# Mutations in an antibody Fv designed against the S1 motif domain of bS1

The target is the S1 motif domain of small ribosomal subunit protein bS1 from Rhodopseudomonas palustris.

Target sequence (residues cited without a prefix): NEKVFGVIFNQVKGGFTVDLDGAVAFLPRSQVDIRPIRDVAPLMNNSQPFQILKMDRRRGNIVVSRR

Starting Fv (heavy chain H: and light chain L:, each numbered sequentially): VH: EVQLVESGGGLVRPGRSLRLSCTVSGFTNRFSFISWVRQAPGKGLEWISFIRKFRSDVTKEYAASVKGRFTISRDDSKNIAYLQMNSLKTEDTAVYYCTRPLVTFRDGILVISFDVWGQGTTVTVSS VL: DIQMTQSPSSLSASVGDRVTITCRTSQDISDGVAWYQQKPGKAPKLLIFDADQLGTGVPSRFSGSGSGTVFTLTISSLQPEDFAAYYCQQSLDYPLTFGQGTRLEIK

This is the structural model for those sequences.
């Protein structure tokens, strides 16, 4: 549950992938902004702060939020 | 581009130990996930282990066939991953591939495939 | 563990043929299937991930389909370099598992 910097680099089913200095995290579409966002292109490929919502040690899942 | 090179294979007797190395080069700042997959002679592919490191969190997983005998580790300063293989058995005879997982997500579920493979290093366990 | 069963285990075909290889899973894995090509003495090469997404540099004659428990790899017009072994892999849960392989041979 801490803040990290990352770069959104790909769109996947249900959201986006975020590069956290070599680790790949999932950004759910609902967690991009408090409002729905139609065009995500301006958000892509820029370093931005994210909050870690979940880190599943067993599966290796990292889920982040930009809200 | 990322490149993986395995080394450390050889002929060993059952019960002995061997350490494999996987040297990672290219865009090594994406070196958070490394896996080992092996292939016995004339057989298919078997995933055996992975290591993921993110900040201070390190996750390791093992196939049942090697759990308790094999240990995966990494040295980030050298961009090397290791597979320590103890108590080797004849059924451990295989080509060992170091791989980099391609990670994506399906509705928040981690999906793992392997897009970068080394050339493999051969381990033969024989009397 | 999620078991992966490929069919056929071997297949003979001619250049230009359309070839389909099937992978069945012991439980629903949604789209979590990858396909690999392996030539003798070489490391496997990723062809398809996420059931239907083409890997980098993979020719468009390769395609994947399926969801749930049944997945297929199709080669639309077989080329000489396509004679190899093919493996499916479930990407969803540990231990990650592979099908037993399909050998594609020249007729």
């Amino acid at each position: 549950n801490e803040k990290v910097f990352g770069v959104i680099f790909n769109q996947v089913k249900g959201g986006f992938t975020v590069d956290l200095d070599g680790a790949v995290a999932f950004l759910p579409r609902s967690q991009v902004d408090i409002r729905p966002i139609r065009d995500v292109a301006p958000l892509m490929n820029n370093s931005q702060p994210f909050q870690i919502l979940k880190m599943d040690r067993r599966r290796g899942n990292i889920v982040v939020s930009r809200r | 581009e990322v490149q993986l090179v395995e080394s450390g294979g050889g002929l060993v007797r059952p019960g002995r130990s061997l350490r494999l190395s996987c040297t990672v080069s290219g865009f090594t700042n994406r070196f958070s996930f490394i896996s080992w997959v092996r292939q016995a002679p004339g057989k298919g592919l078997e995933w055996i282990s992975f290591i993921r490191k993110f900040r201070s969190d390190v996750t390791k997983e093992y196939a049942a066939s090697v759990k308790g005998r094999f240990t995966i580790s990494r040295d980030d300063s050298k961009n090397i991953a290791y597979l320590q293989m103890n108590s080797l058995k004849t059924e451990d005879t295989a080509v060992y591939y170091c791989t980099r997982p391609l990670v994506t997500f399906r509705d928040g579920i981690l999906v793992i495939s392997f897009d970068v493979w080394g050339q493999g290093t051969t381990v033969t366990v024989s009397s | 563990d999620i078991q992966m069963t490929q069919s056929p285990s071997s297949l003979s075909a001619s250049v230009g043929d359309r070839v389909t290889i099937t992978c069945r899973t012991s439980q629903d894995i949604s789209d979590g299937v990858a396909w690999y090509q392996q030539k003798p003495g070489k490391a496997p090469k990723l062809l398809i991930f996420d059931a239907d997404q083409l890997g980098t540099g993979v020719p468009s004659r390769f395609s994947g389909s399926g969801s749930g428990t049944v997945f297929t790899l199709t080669i639309s017009s077989l080329q000489p370099e396509d004679f190899a072994a093919y493996y499916c892999q479930q990407s969803l849960d540990y231990p990650l598992t592979f099908g037993q392989g399909t050998r594609l041979e020249i007729k």

All structures and changes in binding described here are computed, not measured.

## H:F105N

H:F105, in CDR-H3, rests against the target's strand residues T17, V24, A25 and F26. H:F105N yields a binder predicted to grip the target less firmly than the starting design, which remains the incumbent. No reliable bound structure emerges. A small polar amide probably cannot cover this largely nonpolar surface as a ring does.

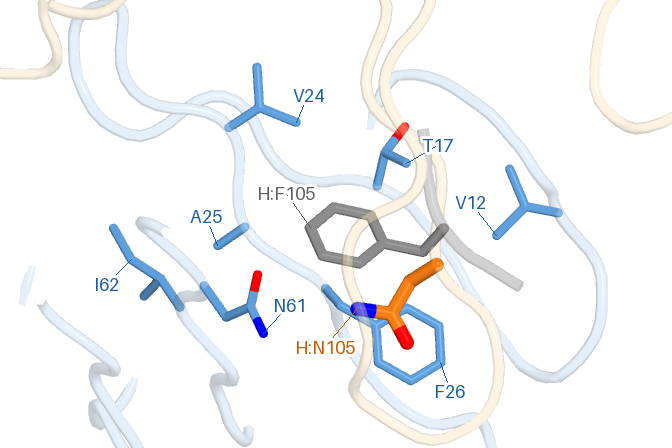
H:F105N near T17, V24, A25 and F26, with the old side chain in gray, the new one in orange and target residues in blue. Each close-up shows one of several predicted models, with close polar atoms joined by dashes; the text counts only contacts that most of the models share.

## H:F54R

H:F54, in CDR-H2, sits in a hydrophobic patch formed by L20, A23, I52, M55 and I62. Predicted affinity after H:F54R is reduced, and the incumbent stays. The binder's placement is uncertain, but trading a ring for a charge among these nonpolar side chains is probably costly.

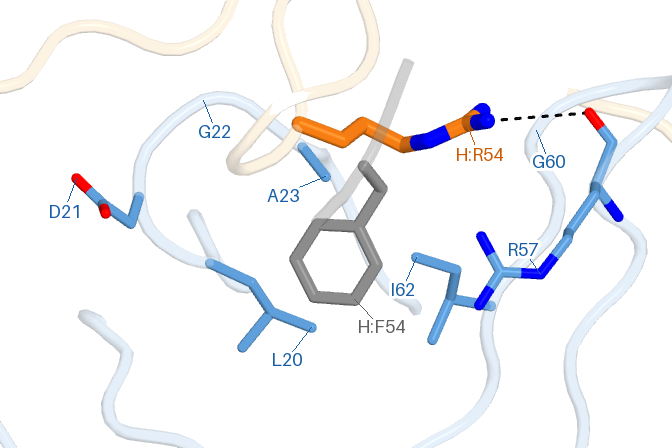
H:F54R with L20, A23, R57 and I62.

## H:F105W

This design enlarges the ring that lies on T17, V24, A25 and F26. After H:F105W, the binder is predicted to bind more loosely, and the mutation is dropped. The complex cannot be modelled with confidence. Aromatic character alone seems insufficient here, and the indole may be too wide.

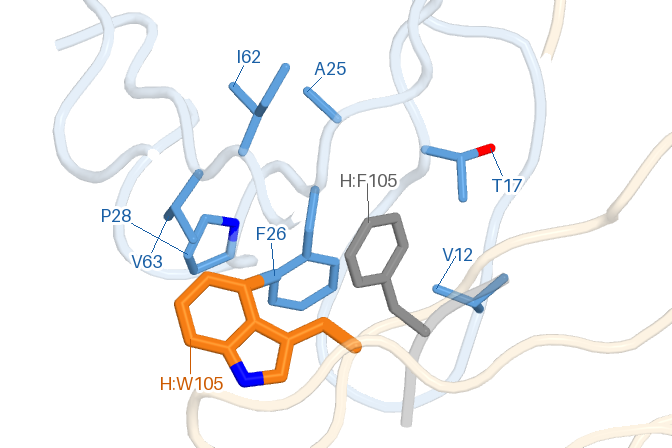
H:F105W with T17, A25, F26 and I62.

## H:F54M

Methionine offers a flexible, nonpolar replacement for the ring touching L20, A23, I52, M55 and I62. H:F54M yields a binder expected to hold the target less firmly than the incumbent, and is discarded. With no dependable structure, one can only infer that a slender chain fills the patch less well than a ring.

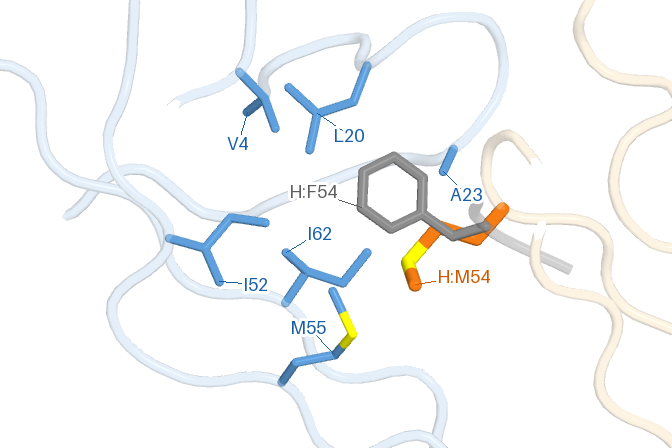
H:F54M with L20, A23, I52, M55 and I62.

## H:T104S

H:T104, in CDR-H3, only grazes the loop residue V12. Computed affinity after H:T104S is essentially unchanged, so the incumbent stands. Serine grazes V12 too, and a salt bridge appears between L:D93 and R59. The threonine's methyl group seems to contribute little.

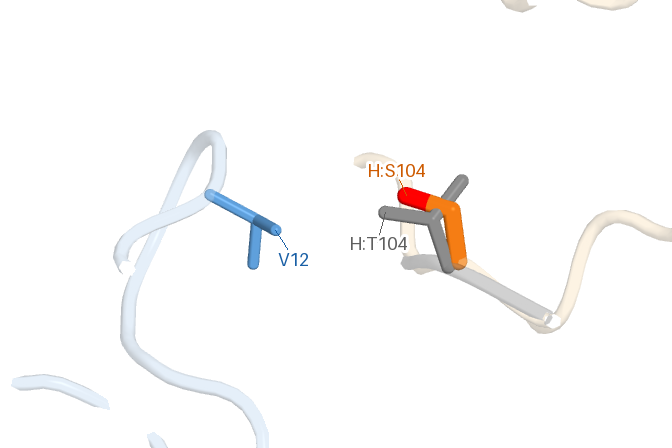
H:T104S beside V12.

## H:T59R

H:T59, in CDR-H2, hydrogen bonds to the backbone of R57. After H:T59R, the model suggests looser binding, and threonine is retained. No trustworthy binding geometry is found. The mutation probably sacrifices the hydrogen bond while bringing positive charge up to the R57–R59 arginine loop.

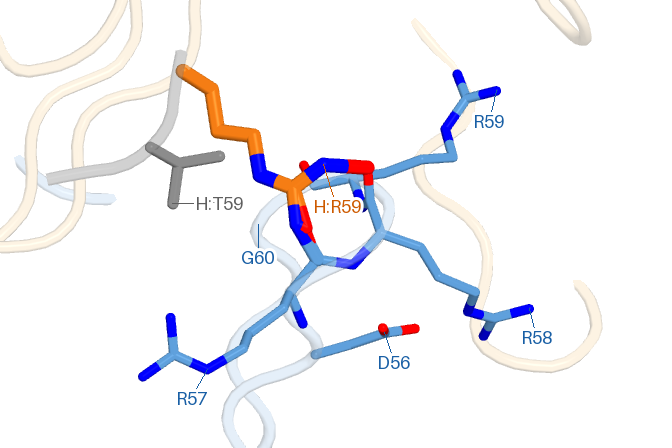
H:T59R with D56, R57, R58 and R59.

## H:R30G

H:R30, in CDR-H1, makes only marginal contact with G22. H:R30G yields a binder predicted to grip about as firmly as the incumbent, and is not adopted. Glycine brushes D21 and G22, H:N29 settles against D21, and L:D93 pairs with R59. The arginine appears dispensable, or these contacts offset its loss.

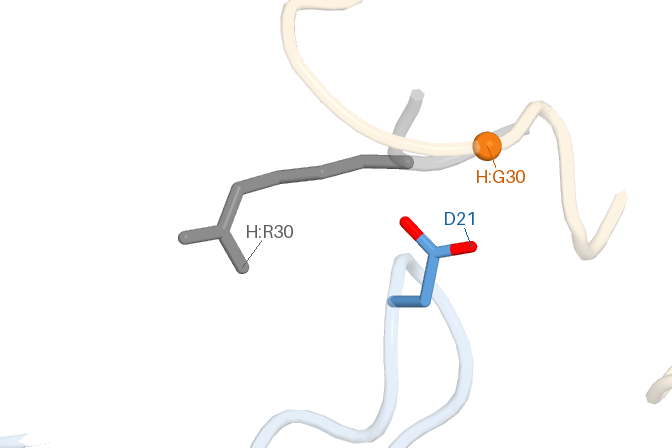
H:R30G near D21, with the old binder overlaid on the new pose.

## H:F54L

Leucine puts a branched aliphatic group in place of the ring contacting L20, A23, I52, M55 and I62. Modelled affinity after H:F54L falls, leaving the incumbent in place. The binding mode is unresolved. Together with methionine, this suggests that the patch needs a broad, flat side chain as well as hydrophobicity.

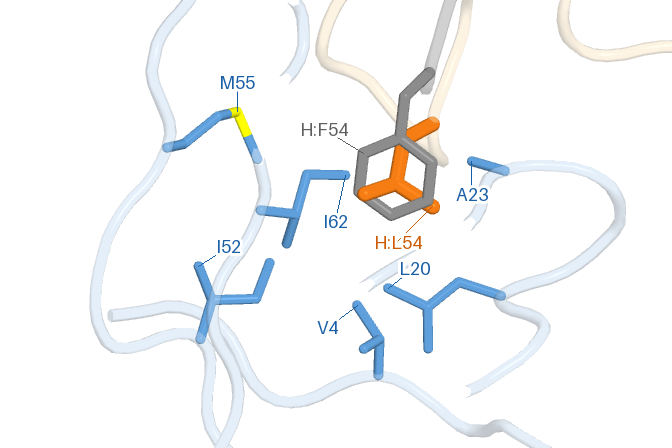
H:F54L with L20, A23, I52, M55 and I62.

## H:L110P

H:L110, in CDR-H3, leans on G60. After H:L110P, the binder is expected to bind much as before, and the mutation is set aside. Proline contacts N61 instead, and the backbone hydrogen bond between H:D107 and K13 disappears. Neither the leucine nor that bond seems essential.

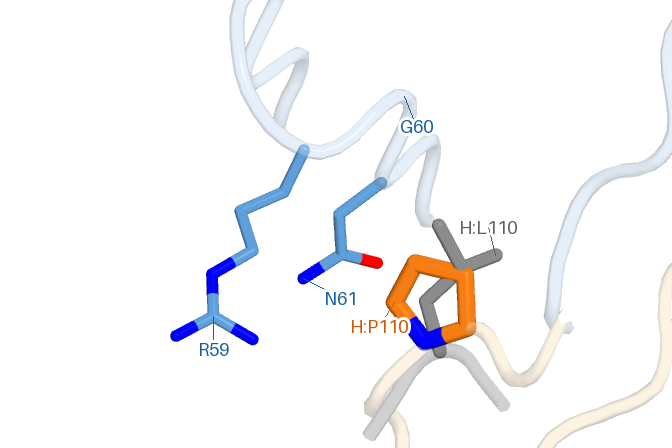
H:L110P with R59, G60 and N61.

## H:S32K

H:S32, in CDR-H1, hydrogen bonds to the G22 backbone and touches A23. H:S32K yields a binder whose predicted grip roughly matches that of the incumbent, which stays. Lysine forms a salt bridge with D21, but the serine's contacts are lost, as is that of H:R55 with V4. The gain and losses may cancel.

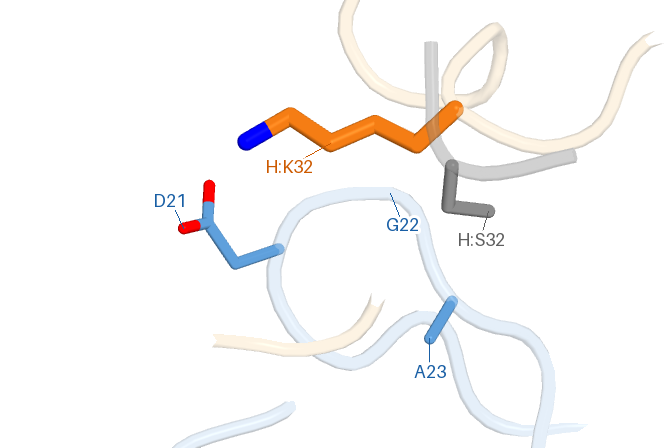
H:S32K with D21, G22 and A23.

## H:F33W

H:F33, in CDR-H1, has no persistent contact with the target. Predicted affinity after H:F33W is improved, and this design becomes the incumbent. Tryptophan just reaches R59 and G60, while H:R52 gains a hydrogen bond to the R57 backbone. The direct contact is so light that the benefit may be indirect, with the larger ring positioning its neighbors.

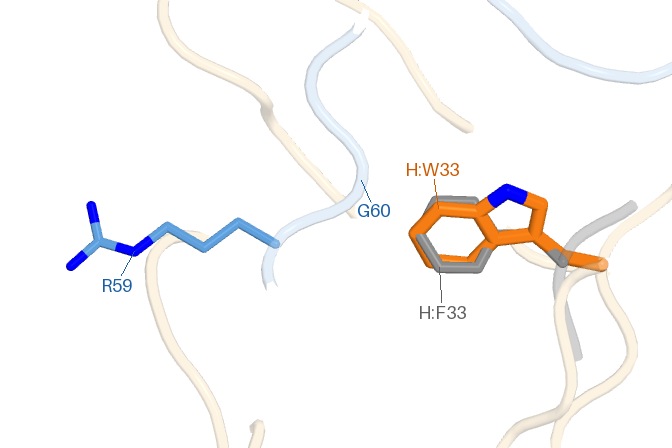
H:F33W beside R59 and G60.

## H:G108E

H:G108, in CDR-H3, skims K13, F26 and N61. After H:G108E, the binder is computed to bind more tightly, and the mutation joins H:F33W in the incumbent. Glutamate lies against F26 and V63, forms a salt bridge with K54 and makes a backbone hydrogen bond to N61. Elsewhere, H:E61 pairs with R58 and H:F105 reaches N61, although H:D107 loses a salt bridge to K13. Glutamate probably suits the site because its methylenes cover nonpolar surface while its carboxylate meets the lysine.

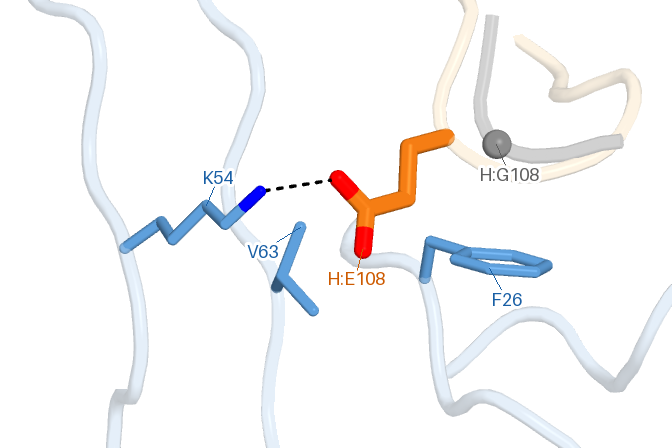
H:G108E with F26, K54 and V63.

## H:F105Y

In the incumbent, H:F105 contacts V24, A25, F26 and N61. H:F105Y yields a binder predicted to grip more firmly, and is carried forward with H:F33W and H:G108E. Tyrosine keeps those contacts and adds hydrogen bonds to the backbones of V24 and I62. The site seems to favor a six-membered ring with a polar tip, a combination that asparagine and tryptophan lack, though both were tried in the starting design.

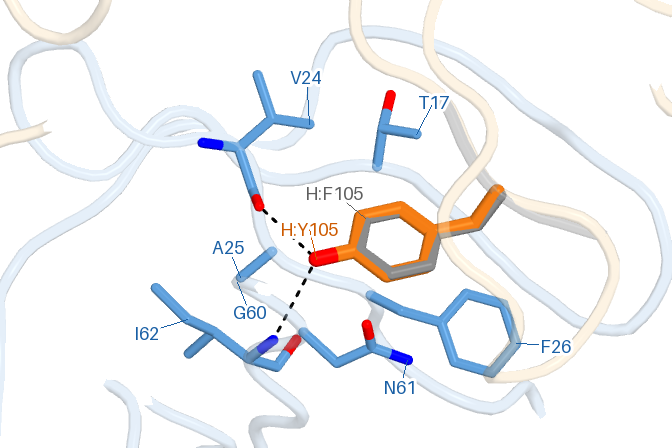
H:F105Y with V24, A25, F26, N61 and I62.

## H:T104L

H:T104 now lightly touches both V12 and T17. Computed affinity after H:T104L is sharply reduced, and the mutation is rejected. Leucine makes no lasting target contact. L:Y94 loses its packing and backbone hydrogen bond with R59, while L:D93 gains a salt bridge to R58. Since serine was tolerated earlier, leucine's bulk may disturb CDR-H3 and shift the binder.

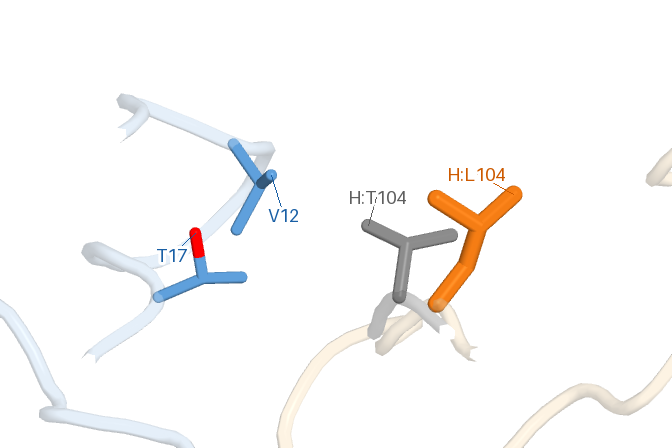
H:T104L with V12 and T17.

## H:F54W

H:F54 still occupies the patch of L20, A23, I52, M55 and I62. After H:F54W, the binder is predicted to bind about as before, so phenylalanine stays. Tryptophan preserves those contacts and hydrogen bonds to the L20 backbone, but L:Y94 no longer rests on R59. Its tolerance, unlike arginine, methionine and leucine earlier, supports a preference for aromatic rings here.

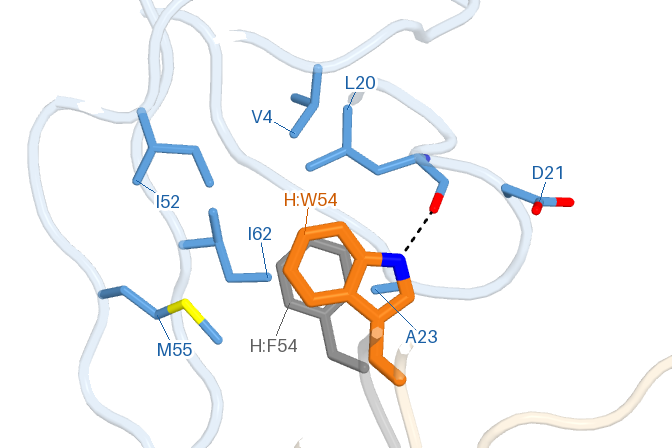
H:F54W with L20, A23, I52, M55 and I62.

## H:R106S

H:R106, in CDR-H3, lies against K13, placing like charges close together. H:R106S yields a binder expected to hold about as firmly as the incumbent, and is not kept. Serine scarcely reaches K13. Relief from repulsion may balance the lost packing.

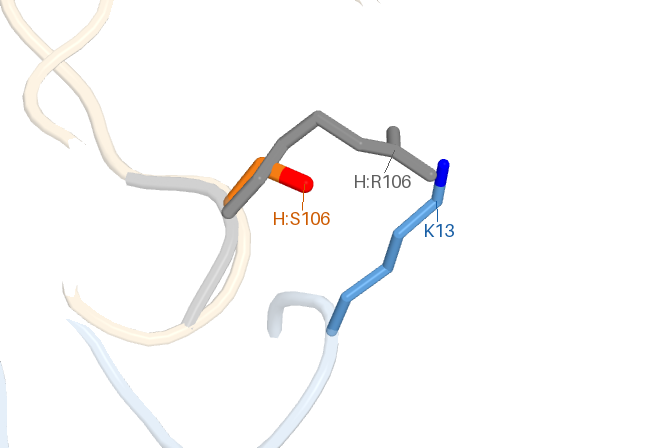
H:R106S beside K13.

## H:D107N

H:D107, in CDR-H3, shares a backbone-to-backbone hydrogen bond with K13. Modelled affinity after H:D107N is about the same, and the incumbent is unchanged. Asparagine retains the bond, which needs no particular side chain, so the negative charge appears to add little.

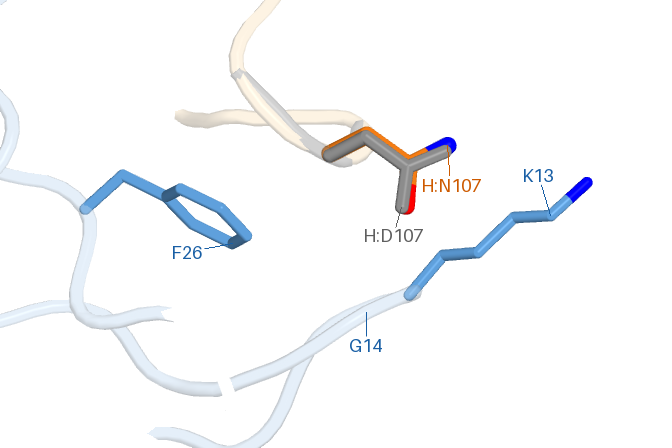
H:D107N with K13, G14 and F26.

## The final design and the target's preferences

The best design carries H:F33W, H:G108E and H:F105Y. Its interface is modelled with confidence, and it is predicted to bind far better than the starting design.

Final Fv: VH: EVQLVESGGGLVRPGRSLRLSCTVSGFTNRFSWISWVRQAPGKGLEWISFIRKFRSDVTKEYAASVKGRFTISRDDSKNIAYLQMNSLKTEDTAVYYCTRPLVTYRDEILVISFDVWGQGTTVTVSS VL: DIQMTQSPSSLSASVGDRVTITCRTSQDISDGVAWYQQKPGKAPKLLIFDADQLGTGVPSRFSGSGSGTVFTLTISSLQPEDFAAYYCQQSLDYPLTFGQGTRLEIK

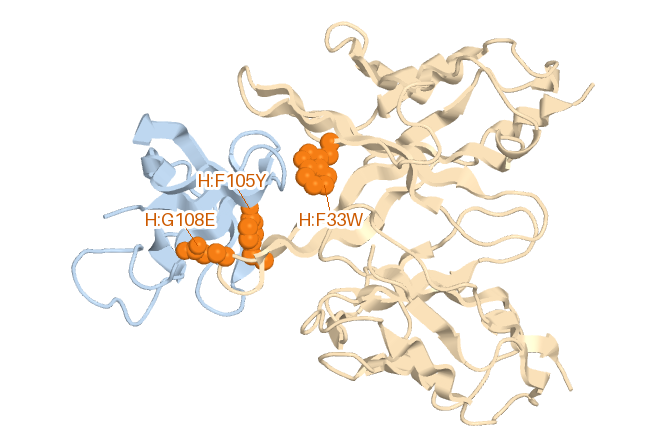
The final complex, with the target in pale blue, the binder in pale orange and side chains that differ from the start as orange spheres.

The predictions favor aromatic rings at two sites on the target's strands. The patch of L20, A23, I52, M55 and I62 takes phenylalanine or tryptophan at H:54. The surface around V24–F26 prefers tyrosine at H:105, which can also bond to the target's backbone. Nearby, glutamate at H:108 suits the mix of nonpolar surface and positive charge at F26, V63 and K54.

At the R57–R59 loop, the favored design uses hydrogen bonds to the target's backbone from H:R52, H:T59 and L:Y94, salt bridges from H:D57 and H:E61, and tryptophan at H:33 alongside. H:104 is best kept small, while H:30, H:32, H:106, H:107 and H:110 each tolerate the one substitution tried, without predicted gain.

The predictions argue against arginine or aliphatic side chains at H:54, asparagine or tryptophan at H:105, arginine at H:59 and the bulk of leucine at H:104.